# A minibinder against an SseB family protein

The target, an SseB family protein from a Gammaproteobacteria bacterium: MSNGPVIFDPNAAPSPDVPNEDGDFVPHNETEKLLLAGIEGEIEQEDFMRRLLTEQVFMPVEDLPPDAAPNTIPPKPLMLEDEDGHTAVALFTSPERAKPVVDHFPAYKGGFLADTIWVLERFGDRGIVLNPGWPVGLELDAGSVKAILRLNLAQRIPGQ

The starting design, an 89-residue minibinder: MKYPKKYTLKSDGKTLKIEQYTFDSKEEMLKFIKENNLEKNVNLLIYRRRYKGKYYFDVTIMTGSDGKSKSYYRDYEDKEYIDENYYEQ

Modelled complex:
């Protein structure tokens, strides 16, 4: 169902503070292991997406003003823009993967750790980019998110 | 060899540009790094990956301005909020 470019690779080093010549990507969690399995063709596309929807991702969000009233302001996720001007939500497979990016934005000191489907339902209408700047990640455009959500709702048959 | 993926993030007057290049060989990657003076003064992430029995080299360049402040956000819809103290552990 995903039509965007997807790049997965099991051979990357942990995030170093200096360039290395032969670093391999090492998965840190179940979400990253799932992404790697997808690139190697070990999982059929629909099964991959179904399992990804239940895995956790980290969504950096804009800090609230110190005096903001609780529950009055919906989260404002960190957005990115591609070369064509399309915007998407920046997501990460863990807070550690987000750190190189969020360190540049003092208003984005935290975020939500949540299952992927929760994020897509509430914030994914323009699309998402999972792990921008990392060799293992995923891009879903708005159409792909919409299609995924439609299939997920159809699988939630009443009484189940 | 392949065209880079580029993303731009902006908030409060800060801009971060992310550029991710892919090379078919270590030699091409090192030449790119040298020709663009990236050896010592740029925040680079370099990773090797394998695809269909071949190795590829990804170089990510992050360019942007810095800033720091403290604020906190609370849980929303019972999802766990992770603040900056997470990174201090």
């Amino acid at each position: 169902m995903s039509n965007g470019p997807v790049i997965f690779d099991p051979n990357a080093a942990p995030s170093p503070d200096v360039p290395n010549e032969d670093g391999d990507f090492v998965p840190h969690n179940e979400t990253e292991k799932l992404l790697l399995a997808g690139i190697e063709g070990e999982i059929e596309q629909e099964d991959f997406m179904r399992r990804l929807l239940t895995e956790q991702v980290f969504m950096p969000v804009e800090d609230l003003p110190p005096d903001a009233a609780p529950n009055t302001i919906p989260p404002k996720p960190l957005m990115l823009e591609d070369e064509d001007g399309h915007t998407a939500v920046a997501l990460f497979t863990s807070p550690e993967r987000a750190k190189p990016v969020v360190d540049h934005f003092p208003a984005y000191k935290g975020g939500f750790l949540a299952d992927t489907i929760w994020v897509l339902e509430r914030f994914g209408d323009r699309g998402i980019v999972l792990n921008p700047g990392w060799p293992v990640g995923l891009e879903l455009d708005a159409g792909s998110v919409k299609a995924i959500l439609r299939l997920n709702l159809a699988q939630r048959i009443p009484g189940q | 060899m392949k065209y880079p993926k580029k993303y731009t993030l902006k908030s409060d007057g800060k801009t971060l540009k992310i550029e991710q290049y892919t090379f078919d060989s270590k030699e091409e990657m090192l030449k790119f790094i040298k020709e663009n003076n990236l050896e010592k003064n740029v925040n680079l992430l370099i990773y090797r990956r394998r695809y269909k029995g071949k190795y590829y080299f990804d170089v990510t360049i992050m360019t942007g301005s810095d800033g720091k402040s403290k604020s906190y956000y609370r849980d929303y819809e019972d999802k766990e909020y992770i603040d900056e103290n997470y990174y201090e552990q």

The site on the target took in an acidic loop from Asp17 to His28, strand residues around Glu81, a helical stretch from Glu96 to His104, and a loop from Pro132 to Pro135. Structures and outcomes alike were computed, and no binding was measured. The starting design, which had no reliably modelled placement on the target, served as the running best at the outset.

## Binder position 80

In trial 1, Glu80Leu sent predicted affinity sharply up. The binder now had a defined placement, with Leu80, on strand 6, against target Pro19. Trading a carboxylate for hydrocarbon probably suited a nonpolar surface with acidic neighbours. The change was carried forward.

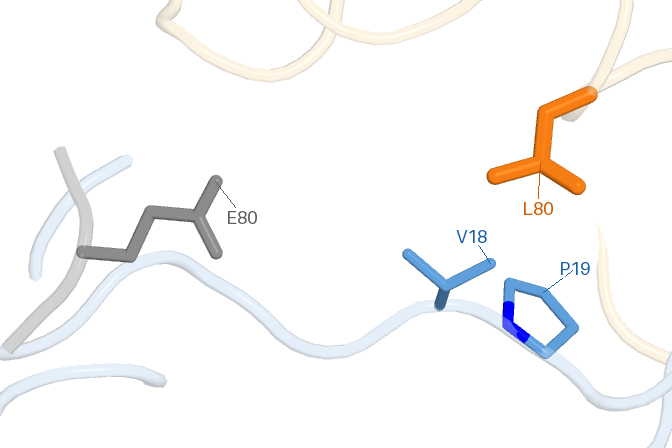
Glu80Leu near target Val18 and Pro19, with the old side chain gray, the new one orange and target residues blue. In every panel, a dashed line is a polar contact in that particular model; the text follows the consensus of the predictions, so the two can differ.

## The binder's sheet and the target's loops

Carrying Tyr47Ala and Gly64Thr in trial 2, the binder was expected to lose much of its affinity. Tyr47, on strand 3, had lain against target Pro19, Phe25, Trp134 and Pro135; alanine reached only Pro135. Thr64, on strand 4, made fuller contact with target His104 than glycine had, and the binder shifted. I suspected the missing ring, but the pair could not be separated.

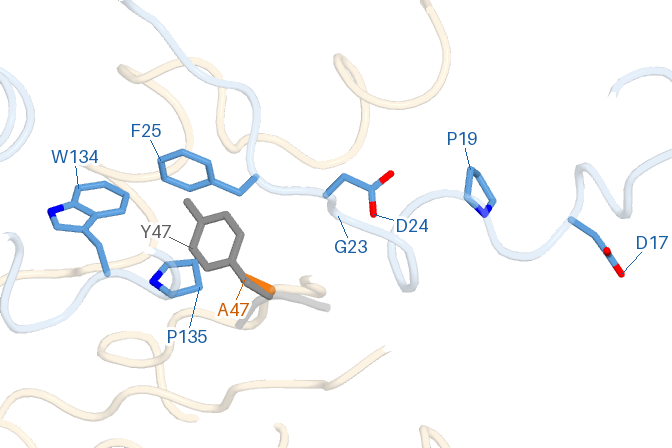
Tyr47Ala with target residues including Pro19, Phe25, Trp134 and Pro135.

Trial 3, Arg48Lys, yielded a binder predicted to grip less firmly than the running best. Arg48, on strand 3, had formed salt bridges with target Asp22 and Asp24. In a shifted pose, lysine made only main-chain hydrogen bonds, to target Gly23 and Asp24. Arginine's broad guanidinium group seemed to engage these carboxylates better than an amine could.

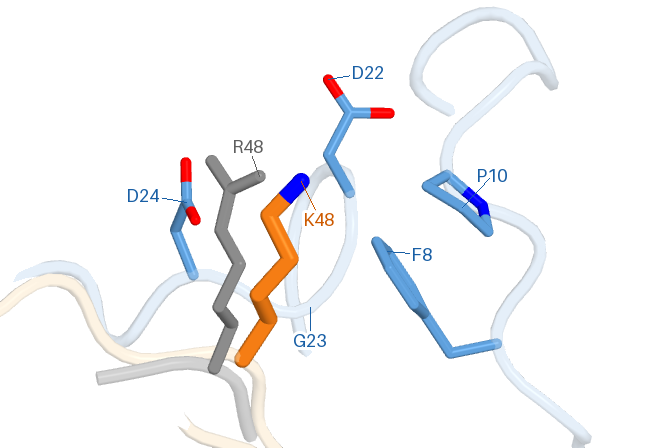
Arg48Lys with target Asp22, Gly23 and Asp24.

Modelled affinity after Tyr47Ile, in trial 4, stood far below that of the running best. No dependable placement remained. Isoleucine is hydrophobic too, so the target's prolines and aromatics apparently needed the reach and flat face of a ring.

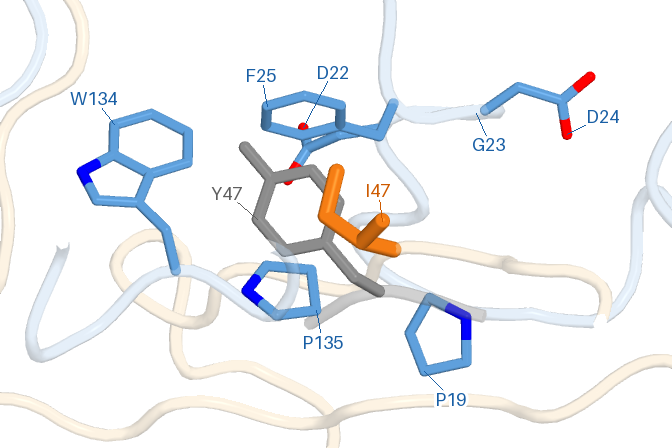
Tyr47Ile with target residues including Phe25, Trp134 and Pro135.

With Thr60His in trial 5, predicted affinity dropped steeply. Thr60, on strand 4, had sat against target Gly133 and hydrogen-bonded to its backbone; with histidine, the complex could not be modelled with confidence. So close an approach probably left no room for an imidazole.

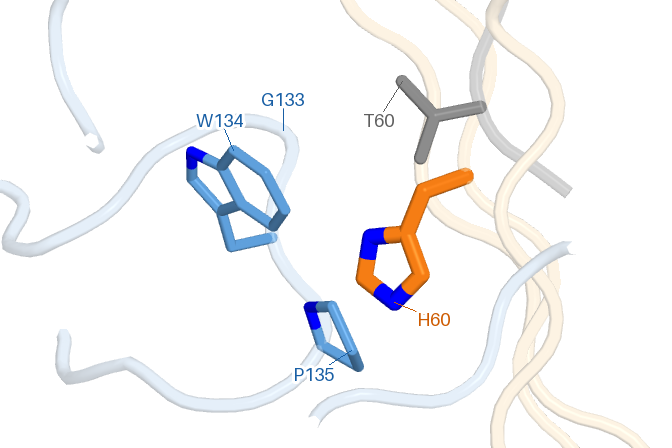
Thr60His with target Gly133, Trp134 and Pro135.

Given Arg50Lys in trial 6, the binder was expected to hold its affinity about steady. The pose moved, but either side chain at this strand 3 position merely grazed target Glu40, so little seemed to depend on the choice. The change was not kept.

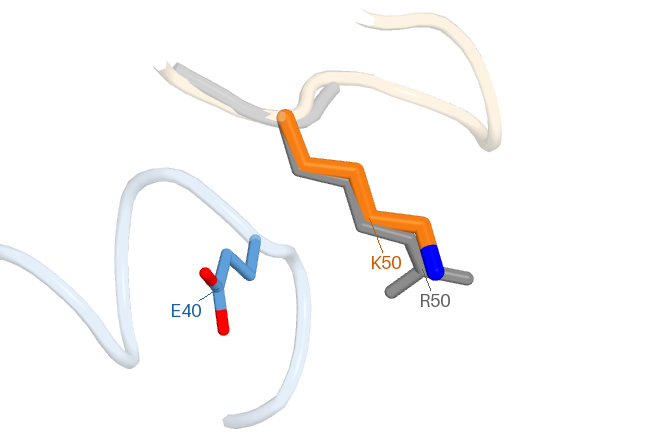
Arg50Lys beside target Glu40.

## Pairs of changes across the binder

Trial 7 combined Tyr7Arg with Tyr47Ile, yielding a far weaker predicted grip. The binder lost its defined placement. Tyr7, on strand 1, had nestled among target Leu80, Asp82, Val129, Pro132 and Glu139, hydrogen-bonding to the last. Since Tyr47Ile alone had been as disruptive, this said little about arginine at position 7.

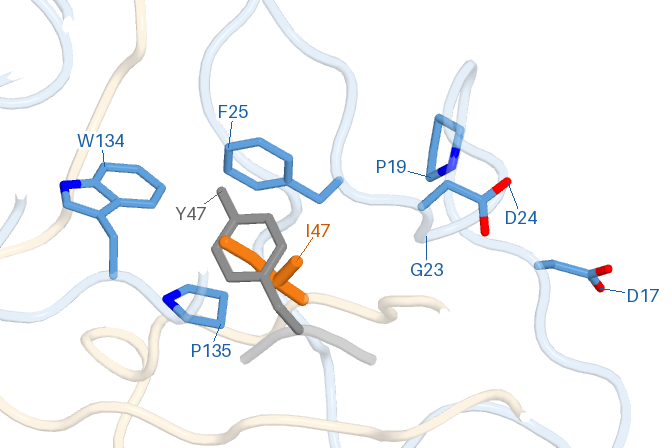
Tyr47Ile with target residues including Pro19, Phe25 and Trp134.

After Arg50Lys and Tyr55Lys in trial 8, computed affinity stood below that of the running best. Lys50 still brushed target Glu40, position 55 on strand 4 had no consistent target contact before or after, and binder Ile18 gained contact with target Pro132. Arg50Lys alone had been neutral, which pointed to Tyr55Lys, though the contacts offered no explanation.

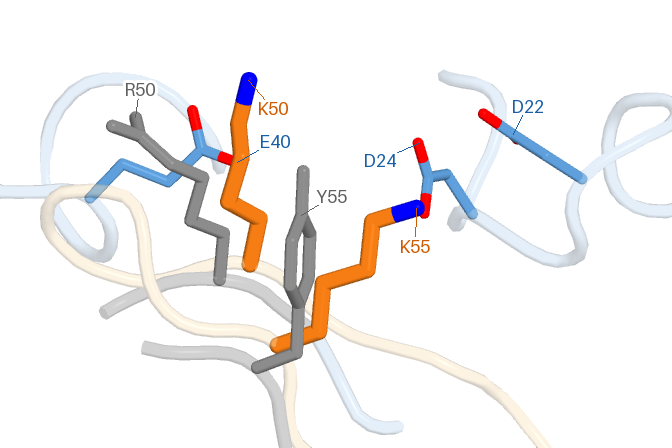
Arg50Lys and Tyr55Lys with target Asp22, Asp24 and Glu40.

Trial 9, Tyr7Arg with Arg48Lys, took predicted affinity far down. With both the tyrosine's packing and the arginine's salt bridges at stake, no reliable pose emerged. Arg48Lys alone had cost less, suggesting that a charged chain was a poor substitute for Tyr7 in its partly nonpolar niche.

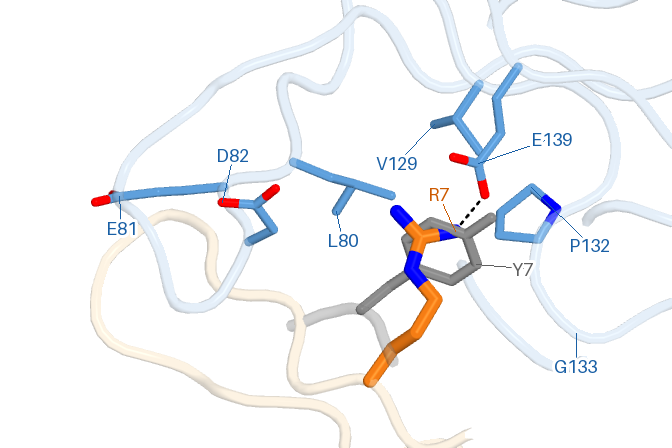
Tyr7Arg with target residues including Leu80, Val129, Pro132 and Glu139.

Carrying Arg50Lys and Tyr76Lys in trial 10, the binder was expected to gain affinity. Loop position 76 went from no consistent contact to skimming target Val26, while Lys50 stayed marginal at target Glu40. As the pose shifted, binder Lys6 and Lys26 formed salt bridges with target Glu83 and Asp22 respectively; binder Tyr47 left target Pro19, and binder Arg48 lost its bridge to Asp22. Given trial 6, Tyr76Lys was the likelier contributor, perhaps by adding positive charge near an acidic surface. Both changes were carried forward.

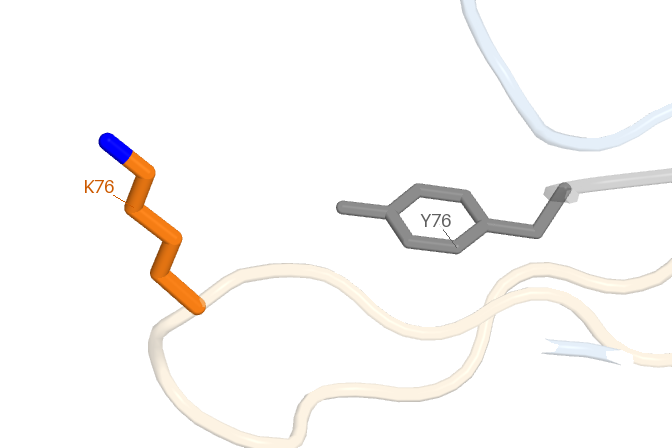
Tyr76Lys, with no target residue near enough to draw.

## Strands 6 and 1 of the binder

Trial 11, Asp78Thr, yielded a binder modelled to grip far less firmly than the running best. Asp78, on strand 6, had packed against target Val26, made hydrogen bonds involving the backbone at Val26 and with His28, and paired with target Arg97. Threonine, in a displaced pose, only grazed target Lys109. The carboxylate had probably anchored this polar network.

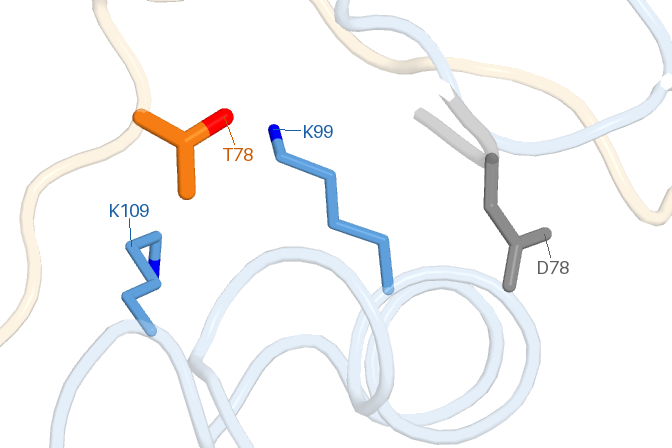
Asp78Thr with target Lys99 and Lys109.

Predicted affinity after Thr8Ile, in trial 12, stood about level with the running best. This strand 1 residue bonded to target Glu81 backbone to backbone, which isoleucine did equally well, presumably explaining the tolerance. Binder Lys26 and Tyr51 lost contacts with target Asp22 and Ile39 at no evident cost. Threonine was retained.

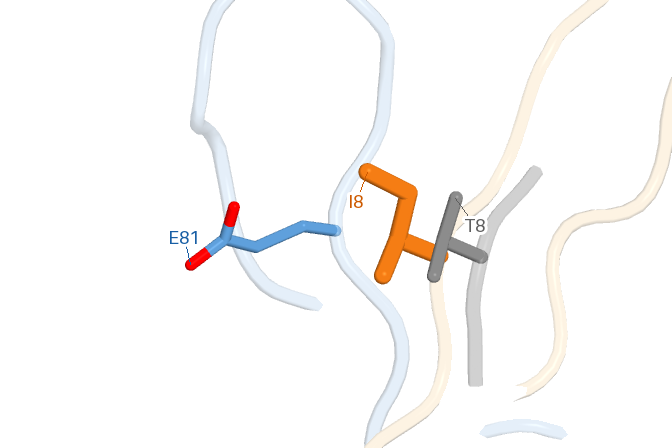
Thr8Ile beside target Glu81.

With Leu80Gln in trial 13, computed affinity fell heavily. Binder Leu80 by now rested on target Pro100 and Trp134, its backbone bonded to target Glu96. Glutamine made only glancing contact with target Lys109 as the binder moved. Neutral glutamine thus fared poorly, as glutamate had, suggesting a need for hydrophobic packing beyond the mere removal of charge.

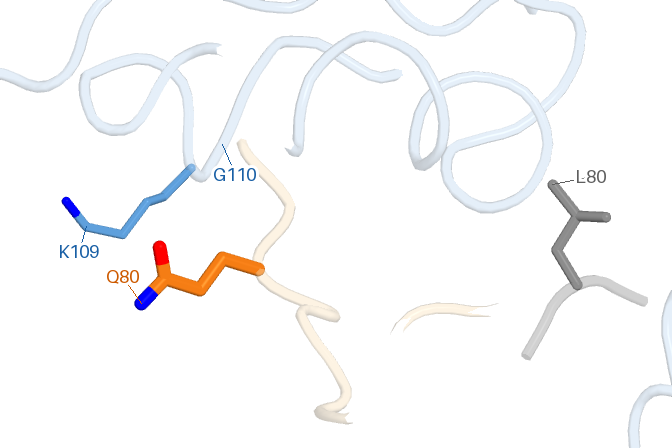
Leu80Gln with target Lys109 and Gly110.

Given Lys6Asn in trial 14, the binder was expected to lose affinity. Asparagine still touched target Glu83 from strand 1, but a hydrogen bond replaced the salt bridge. The lost charge may have mattered, although binder Gln20, Tyr72 and Arg74 also gave up contacts.

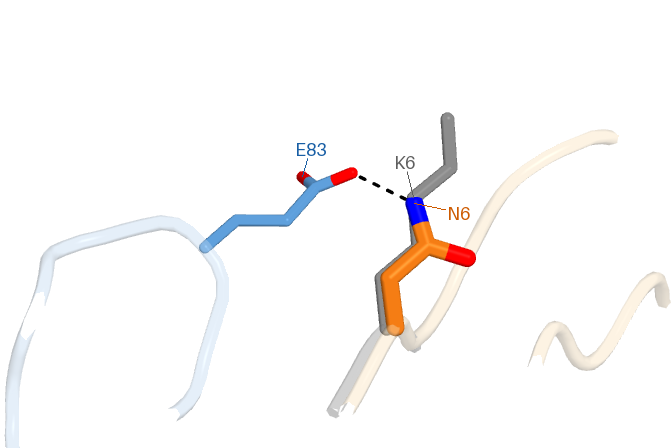
Lys6Asn beside target Glu83.

## Strands 3 to 5 of the binder

Trial 15, Ile46Leu, yielded a much looser predicted grip than the running best. Ile46, on strand 3, had pressed against target Asp22; leucine scarcely reached target Pro19. The pose shifted, costing binder Lys6 its salt bridge and Tyr47 its contact with target Asp24. Isoleucine's β-branching, which favors strands, may have held this region in shape.

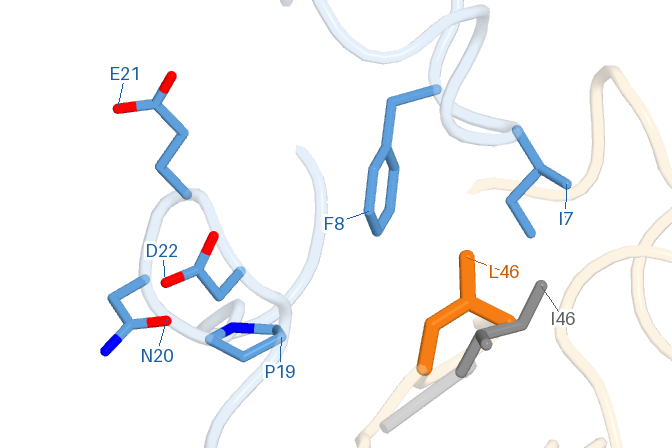
Ile46Leu with target residues including Pro19, Asn20 and Asp22.

Modelled affinity after Tyr73Arg, in trial 16, stood below that of the running best. From strand 5, the tyrosine had lain on target Ser15 and Pro16 and hydrogen-bonded to the backbone of Pro14. Arginine found no lasting partner, and the binder shifted. Extra positive charge apparently could not replace the ring's fit.

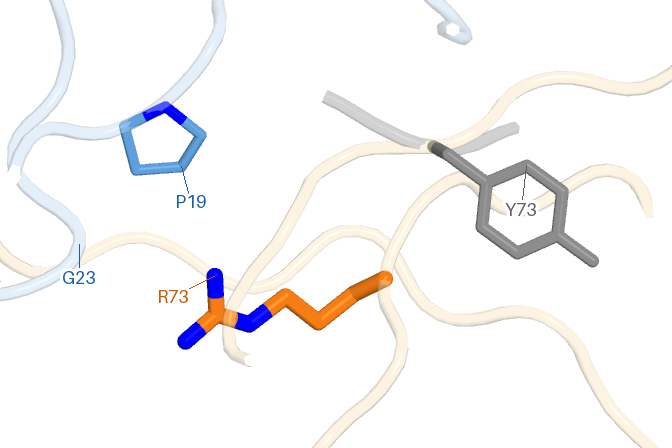
Tyr73Arg with target Pro19 and Gly23.

With Arg74Asn in trial 17, predicted affinity went down. Arg74, also on strand 5, had touched target Gly23 and bonded to its backbone. Asparagine, probably too short, held no target contact, and in the altered pose binder Glu77 and Asp78 lost hydrogen bonds to target His28 and Val26.

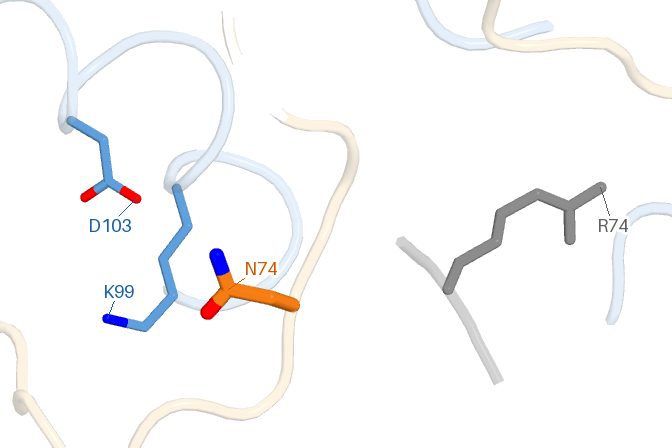
Arg74Asn with target Lys99 and Asp103.

Carrying Met62Phe in trial 18, the binder was expected to gain affinity. Methionine, on strand 4, had contacted target Pro100 and Val101, whereas phenylalanine lay on Pro100 alone. A rigid aromatic face may have suited the proline better, though the contacts alone did not account for the gain. The change was kept.

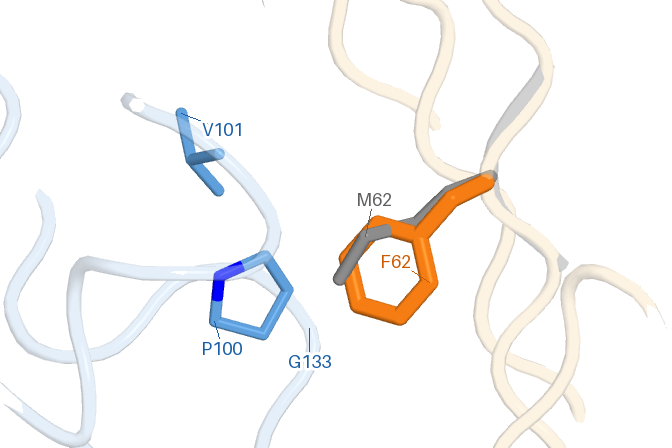
Met62Phe with target Pro100, Val101 and Gly133.

## The interface as a whole

The best design carried Arg50Lys, Met62Phe, Tyr76Lys and Glu80Leu. It had a confidently modelled interface and was predicted to bind far better than the start.

Its sequence: MKYPKKYTLKSDGKTLKIEQYTFDSKEEMLKFIKENNLEKNVNLLIYRRKYKGKYYFDVTIFTGSDGKSKSYYRDKEDKLYIDENYYEQ

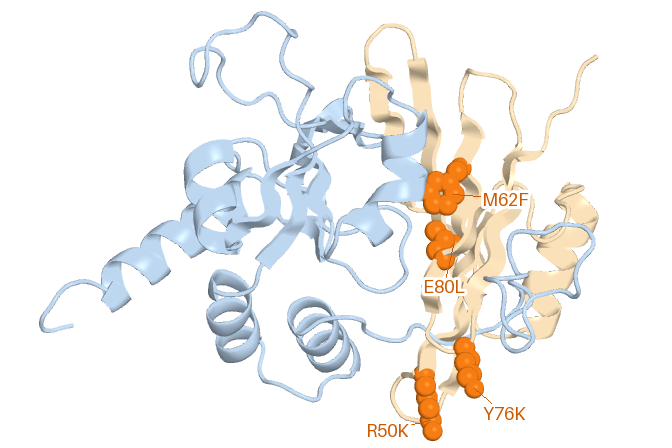
The final complex, with the target pale blue, the binder pale orange and side chains that differ from the start as orange spheres.

The predictions favored nonpolar and aromatic binder side chains on the target's rings: Leu80 on target Pro100 and Trp134, Phe62 on Pro100, and Tyr47 on Phe25, Trp134 and Pro135. They also favored tyrosine at binder position 73 and, on evidence from paired changes only, at 7.

Around that packing, they favored Arg48, Arg74 and probably Lys76 toward the target's acidic loop, Lys6 beside target Glu83, and Asp78 facing target Arg97. Shape appeared to count at the compact Thr60, against target Gly133, and at the β-branched Ile46. Binder positions 8 and 50 tolerated the substitutions tried.

By these predictions, a binder should avoid a polar residue at 80, loss of the ring at 47, bulk at 60 and loss of the carboxylate at 78. Even swaps as conservative as Ile46Leu and Arg48Lys were disfavored.